Designing a nanobody against a Macrococcus phage head-tail adapter protein

The target was a phage head-tail adapter protein from Macrococcus, or possibly one domain of it.

Target sequence: MDKDRATFYKSVSAYDPKQSKTVTQLSEIATYPCMVTGLSNKRQLETFGNLTSADAVIRLINKDITGATHVLINSKKYRVAKISDYQTDQVVYIKEVQSW

Starting nanobody, numbered sequentially rather than by an antibody scheme: EVQLLESGGGLVQPGGSLRLSCAASGFTIEEYPMSWVRQAPGKGPEWVSGISSGPGTTYYARSVKGRFTISRDNSKNTLYLQMNSLRAEDTAVYYCARSYLIIYSGGYSWSIVYRGQGTLVTVSS

The two are predicted to dock like this:
Amino acid sequence: MDKDRATFYKSVSAYDPKQSKTVTQLSEIATYPCMVTGLSNKRQLETFGNLTSADAVIRLINKDITGATHVLINSKKYRVAKISDYQTDQVVYIKEVQSW
Amino acid sequence: EVQLLESGGGLVQPGGSLRLSCAASGFTIEEYPMSWVRQAPGKGPEWVSGISSGPGTTYYARSVKGRFTISRDNSKNTLYLQMNSLRAEDTAVYYCARSYLIIYSGGYSWSIVYRGQGTLVTVSS
């Protein structure tokens, strides 16, 4: 059973009226139920060649996350490190960050 | 396939109320930002109200804030717009839309991904 909710965002260039200019902003794509698991050192090294590119993995079943760059889970902010597409599911590798 | 079916439009006098409904199929309405957009005769589309994905934060255009309320019933996969204190300038075709939401320091922006056929609201004496 999926216990968590993940909100996915993509980077867009958008006009900010307050700043009177176009800036990079985040567009909220969707919030999906998900399964979040940690990454073993072995999997981190196999996938990234290091232990610093990702902290966790999100598993989704048949969800549209096209262009996703950022994820919010339980008030924690993450960047998308890698997306692996399989037939009906996606594995999303994420790295916790303090700010966007 | 994504479908959005609006209903509840009609003729109403100024000061009156209507509730619009939008039955969604092909996707789970709670998972996506949703919005109402209207188009008055001879004018471009105007964003009216939106609700973000998940439990959802509600957003309103300044012209309707305090008069309109967006909500959804996830068990019925249906979006609503309660419109109170209607004015002649609210006359338009109202569209339900699945959207992307951008939040920036001075406001927000909504981009339409899918929309329905619309329902006509006429506010006239």

All structures and effects on binding described here were inferred by computation, and none was measured.

The first trial made the mutation G54Y in the binder's CDR2, which was predicted to improve binding. Glycine, having no side chain, had only grazed target T31, whereas the tyrosine lay against both T31 and R5 of the target. An aromatic ring offers a broad face to a threonine methyl group or an arginine side chain, so the gain plausibly came from covering surface that had gone unused. G54Y was carried forward.

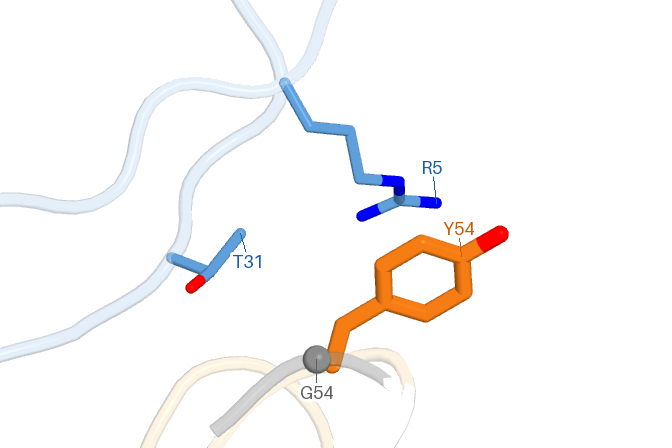
G54Y beside target R5 and T31, with the old side chain in gray, the new one in orange and the target's residues in blue. Only one of the repeated predictions is pictured each time, with dashes for its possible hydrogen bonds; only those that persist from model to model count as bonds in the text.

The second trial, Y100H in CDR3, left predicted binding about the same as for the best design so far. The tyrosine had rested on target K10 and I29, while the smaller histidine only brushed these residues and target S27 and E28. The contacts did not explain why this looser fit cost so little. The binder kept Y100.

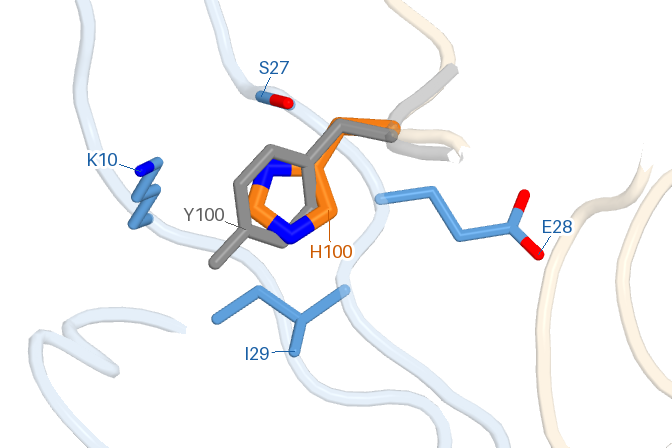
Y100H with target K10, S27, E28 and I29.

In the third trial, S52H in CDR2 was predicted to impair binding severely. The serine had made only glancing contact with target E28, and the mutant could not be placed on the target with confidence. There were therefore no reliable new contacts to show why histidine fared badly in this version of the binder, and the mutation was set aside.

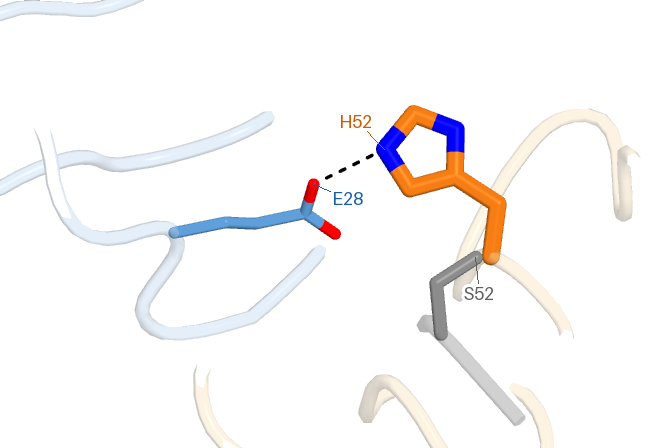
S52H next to target E28.

The fourth trial introduced P33G in CDR1, and this too was predicted to impair binding greatly. The binder's proline had sat against target E28, but the glycine variant gave no dependable model of the complex. Glycine removes the ring and frees a backbone that proline restrains, so either lost contact or a looser loop might have been responsible. The proline stayed.

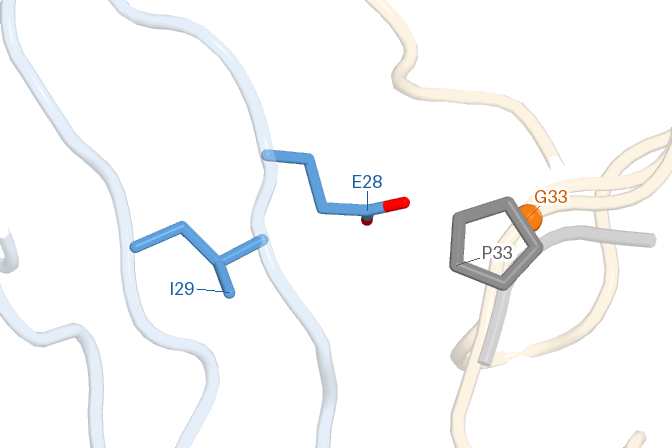
The binder's P33G mutation with target E28 and I29.

S52D, the fifth trial, was predicted to impair binding. In place of a neutral serine at the edge of target E28, it put one carboxylate close to another, and a salt bridge between binder E30 and target R5 also disappeared. Repulsion between the negative charges was a likely cause of the decline, and the mutation was dropped.

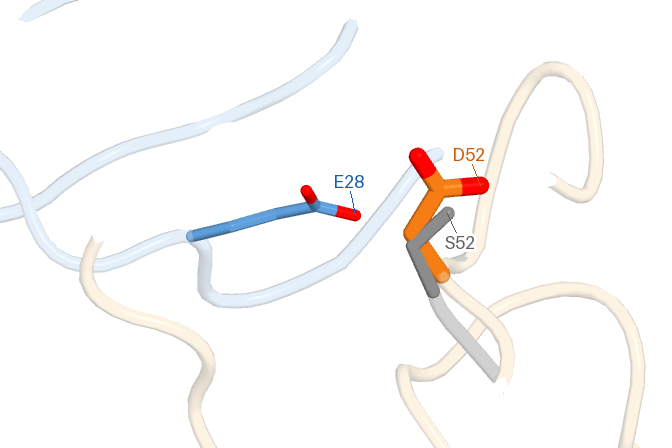
S52D next to target E28.

The sixth trial tested E31L in CDR1, which was predicted to impair binding sharply. The glutamate had lain against target T31 and Y32 and formed a salt bridge with target K63, while its backbone was hydrogen-bonded to that of T31. With leucine, the binder's position on the target became uncertain. Leucine cannot form a salt bridge, but without a trustworthy structure the result could not be assigned to that loss. The mutation was not kept.

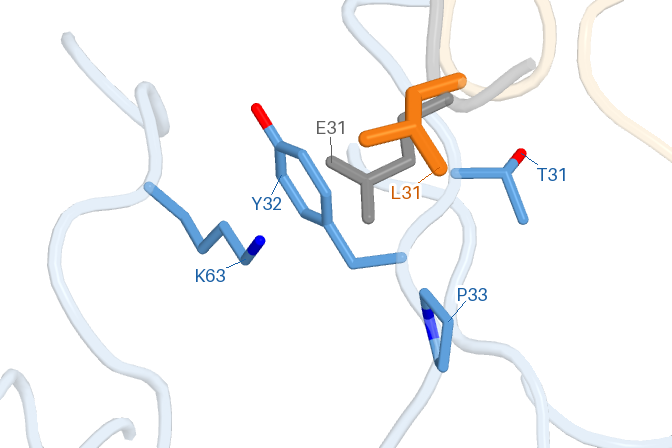
E31L among target T31, Y32, P33 and K63.

In the seventh trial, I102P in CDR3 was predicted to improve binding. The isoleucine had contacted target V12 and S27, and the proline settled against target Q25 instead. Elsewhere, binder P33 reached target I29, binder S53 gained a hydrogen bond to the backbone of target T31, and binder R98 formed a salt bridge with target D64. In exchange, S53 lost its packing against target A30 and T31, and binder E30 lost its salt bridge with target R5.

Proline restricts the backbone, and here it may have held CDR3 in a shape suited to the neighboring target strand, with small adjustments spreading across the interface. The best design so far now carried G54Y/I102P.

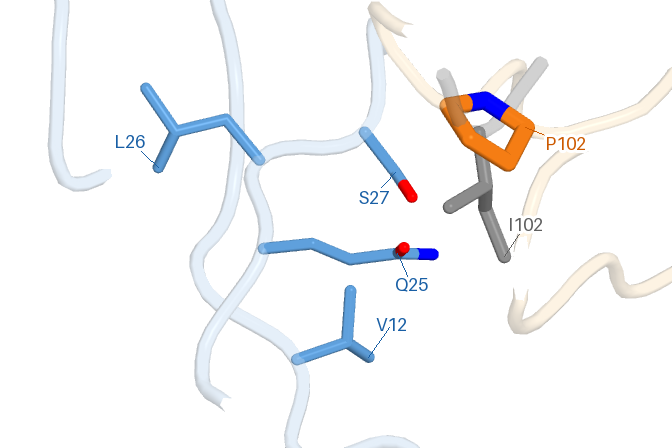
I102P alongside target V12, Q25, L26 and S27.

The eighth trial combined E31D/Y32T in CDR1, and the pair was predicted to impair binding greatly. The shorter aspartate preserved the backbone hydrogen bond with target T31 and the contact with target Y32, but lost the salt bridge to target K63. The binder's Y32 had packed against target A30 and Y32 and hydrogen-bonded to the latter, whereas threonine merely skimmed target I29 and A30.

Binder L101 gained contact with target E28, but binder P33 parted from target I29, and binder S53 lost its bond to the backbone of target T31. Removal of the aromatic ring was a plausible cause, although the two mutations were not tested separately. Neither was retained.

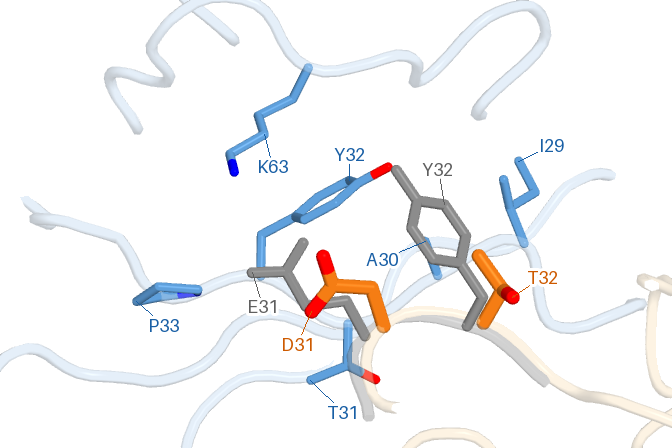
The binder's E31D/Y32T mutations with target I29, A30, T31, Y32, P33 and K63.

Y100I, in the ninth trial, was predicted to impair binding. Isoleucine still met target K10 but exchanged target I29 for S27, and the salt bridge between binder R98 and target D64 was lost. Since histidine had been tolerated earlier, this site may suit a flat ring better than a branched aliphatic side chain. Tyrosine remained in place.

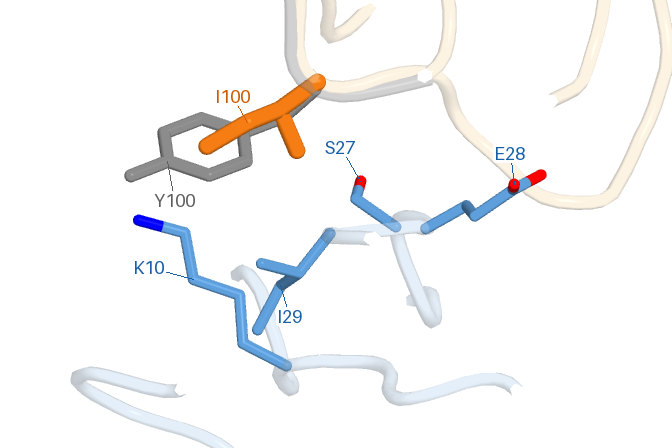
Y100I with target K10, S27, E28 and I29.

The tenth trial made P102E, which was predicted to impair binding by a wide margin. Contact at this position moved from target Q25 to S27. Although binder S53 regained its packing against target T31, binder P33 lost target I29, binder I103 lost target Y9, and binder R98 no longer paired with target D64. This partial reversal of the changes seen with I102P supported the idea that proline organized the loop, and the proline was kept.

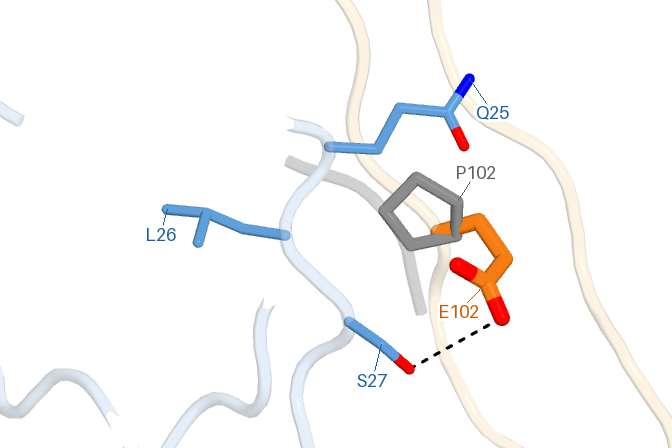
P102E alongside target Q25, L26 and S27.

The eleventh trial paired E31Y/S52H, and together they were predicted to improve binding. Binder Y31 gave up the salt bridge with target K63, kept the backbone hydrogen bond with target T31, and extended its packing from target Y32 onto target P33, the kind of ring-on-proline contact that aromatic residues often make. Where serine had hardly reached target E28, H52 lay against it and formed a hydrogen bond, as an imidazole can with a carboxylate. In CDR3, Y108 gained a hydrogen bond to target D16 and contact with target P17, while binder S53 lost its bond to the backbone of target T31.

S52H alone had been strongly unfavorable, but that was before either I102P or E31Y was present. Its effect therefore appeared to depend on the surrounding sequence, and neither new mutation could take sole credit. Both were carried forward, making E31Y/S52H/G54Y/I102P the best design so far.

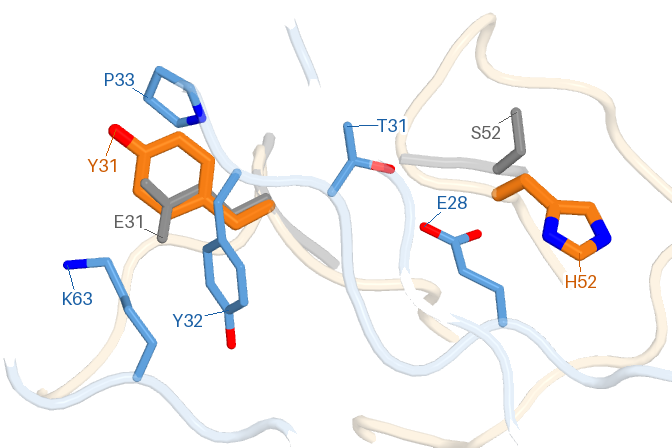
E31Y/S52H with target E28, T31, Y32, P33 and K63.

In the twelfth trial, Y54D made little difference to predicted binding. Aspartate maintained contact with target T31 and replaced the ring's packing against target R5 with a salt bridge, while binder Y108 lost contact with target P17. Charge pairing with the arginine may have compensated for the smaller contact surface. The mutation was not adopted.

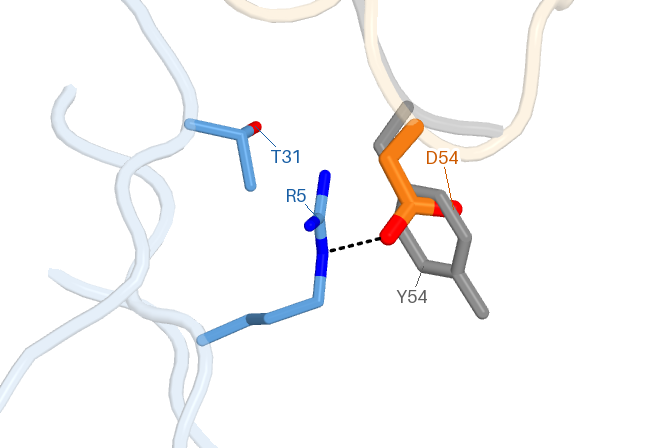
Y54D beside target R5 and T31.

The thirteenth trial, S109N in CDR3, was predicted to leave binding essentially unchanged. Asparagine, like serine, only brushed target A14, Q25 and S27, although binder P102 lost its packing against Q25. The position seemed to lie at the margin of the interface, and serine was retained.

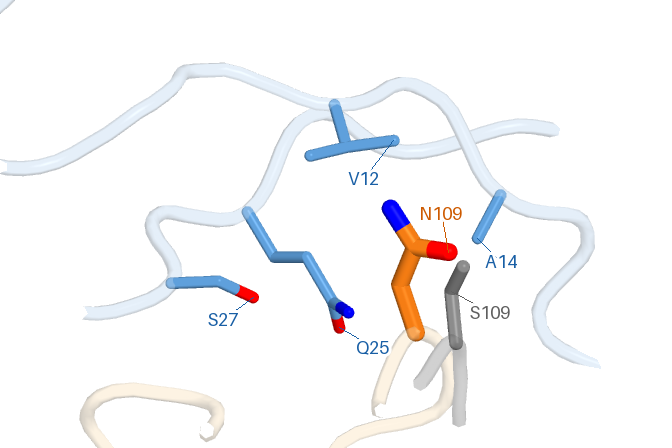
S109N near target V12, A14, Q25 and S27.

With S109K in the fourteenth trial, predicted binding again held steady. The serine's light contacts gave way to a backbone hydrogen bond with target Q25, but the added positive charge found no salt-bridge partner. The similar results for serine, asparagine and lysine suggested that this side chain contributed little, and the best design so far was unchanged.

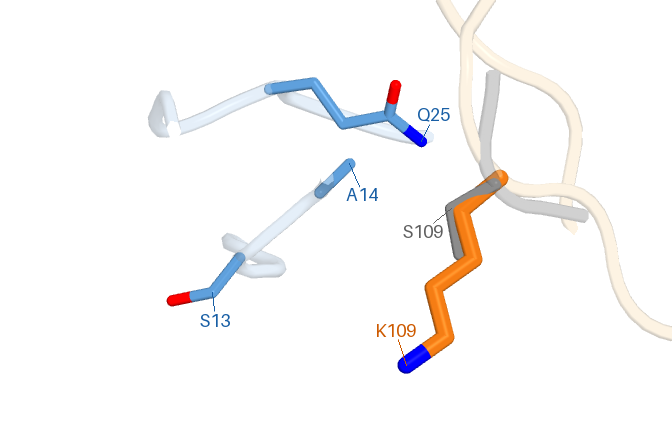
S109K near target S13, A14 and Q25.

The fifteenth trial made Y32W in the binder's CDR1 and was predicted to impair binding severely. Tryptophan still lay against target A30, but lost both the packing and the hydrogen bond with target Y32. It contacted target D64 instead, and that residue's salt bridge with binder R98 disappeared. Together with the earlier threonine variant, this suggested that the site depended on tyrosine's particular size and hydroxyl group. The tyrosine was kept.

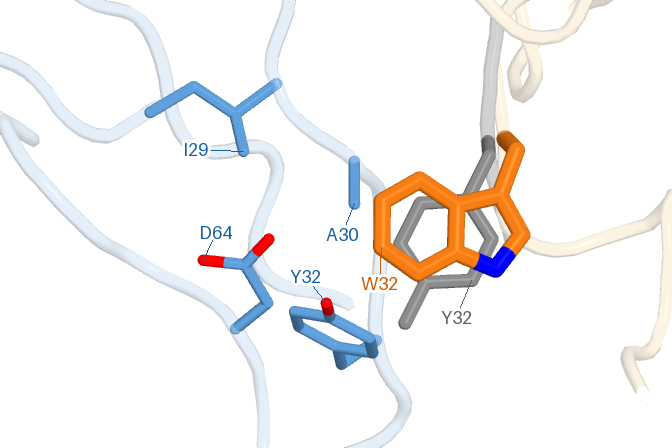
The binder's Y32W mutation with target I29, A30, Y32 and D64.

In the sixteenth trial, Y54Q was predicted neither to improve nor to impair binding appreciably. Glutamine stayed against target T31 but no longer packed against target R5, and binder Y108 gained a backbone hydrogen bond with target Q25. Tyrosine, aspartate and glutamine all covered T31 and fared alike, so that shared contact may have been what glycine lacked. Y54 was retained.

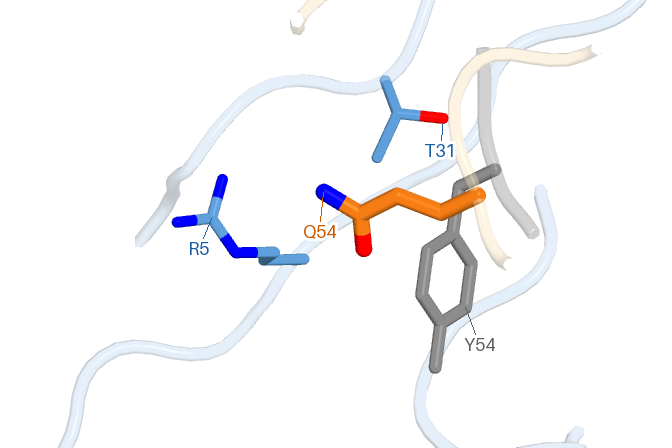
Y54Q beside target R5 and T31.

The best design overall was E31Y/S52H/G54Y/I102P, from the eleventh trial. It was predicted to bind far better than the starting nanobody, and its interface was modelled with confidence.

Final sequence: EVQLLESGGGLVQPGGSLRLSCAASGFTIEYYPMSWVRQAPGKGPEWVSGIHSYPGTTYYARSVKGRFTISRDNSKNTLYLQMNSLRAEDTAVYYCARSYLPIYSGGYSWSIVYRGQGTLVTVSS

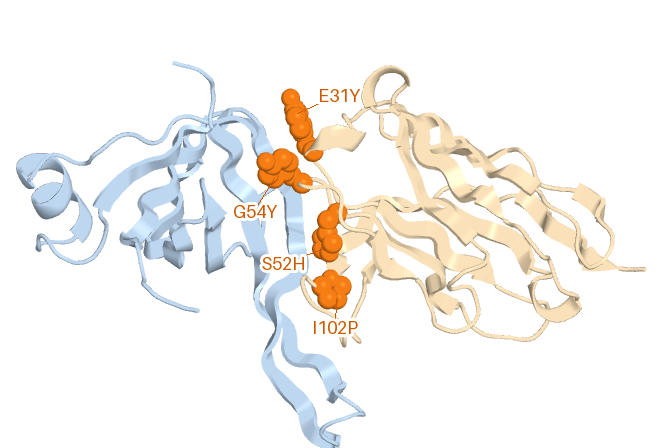
The whole final complex, with the target in pale blue, the binder in pale orange and the side chains that differ from the start as orange spheres.

Taken together, the predictions favored a binder that followed the target strand from Q25 to P33, with backbone hydrogen bonds from binder Y31, L101 and I103 to target T31, E28 and L26, respectively. In CDR1, they favored tyrosine at position 32 against target A30 and Y32, and proline at 33 against target E28 and I29. Tyrosine at binder position 31, reaching target P33, and histidine at 52, joining binder S53 in hydrogen bonding to target E28, were favored as a pair in the presence of P102. Binder position 54 appeared to need only a side chain able to cover target T31.

In CDR3, the predictions favored proline at 102 and a ring at 100 near target K10 and I29, while position 109 accepted varied polar side chains. The modelled interface also drew on binder R98 pairing with target D64, binder I103 lying against target Y9, and binder Y108 meeting target D16 and P17. The binder changes to avoid, on these predictions, were a negative charge at 52 beside target E28, histidine at 52 without its accompanying mutations, leucine at 31, tryptophan at 32, the E31D/Y32T pair, glycine at 33, isoleucine at 100 and glutamate at 102.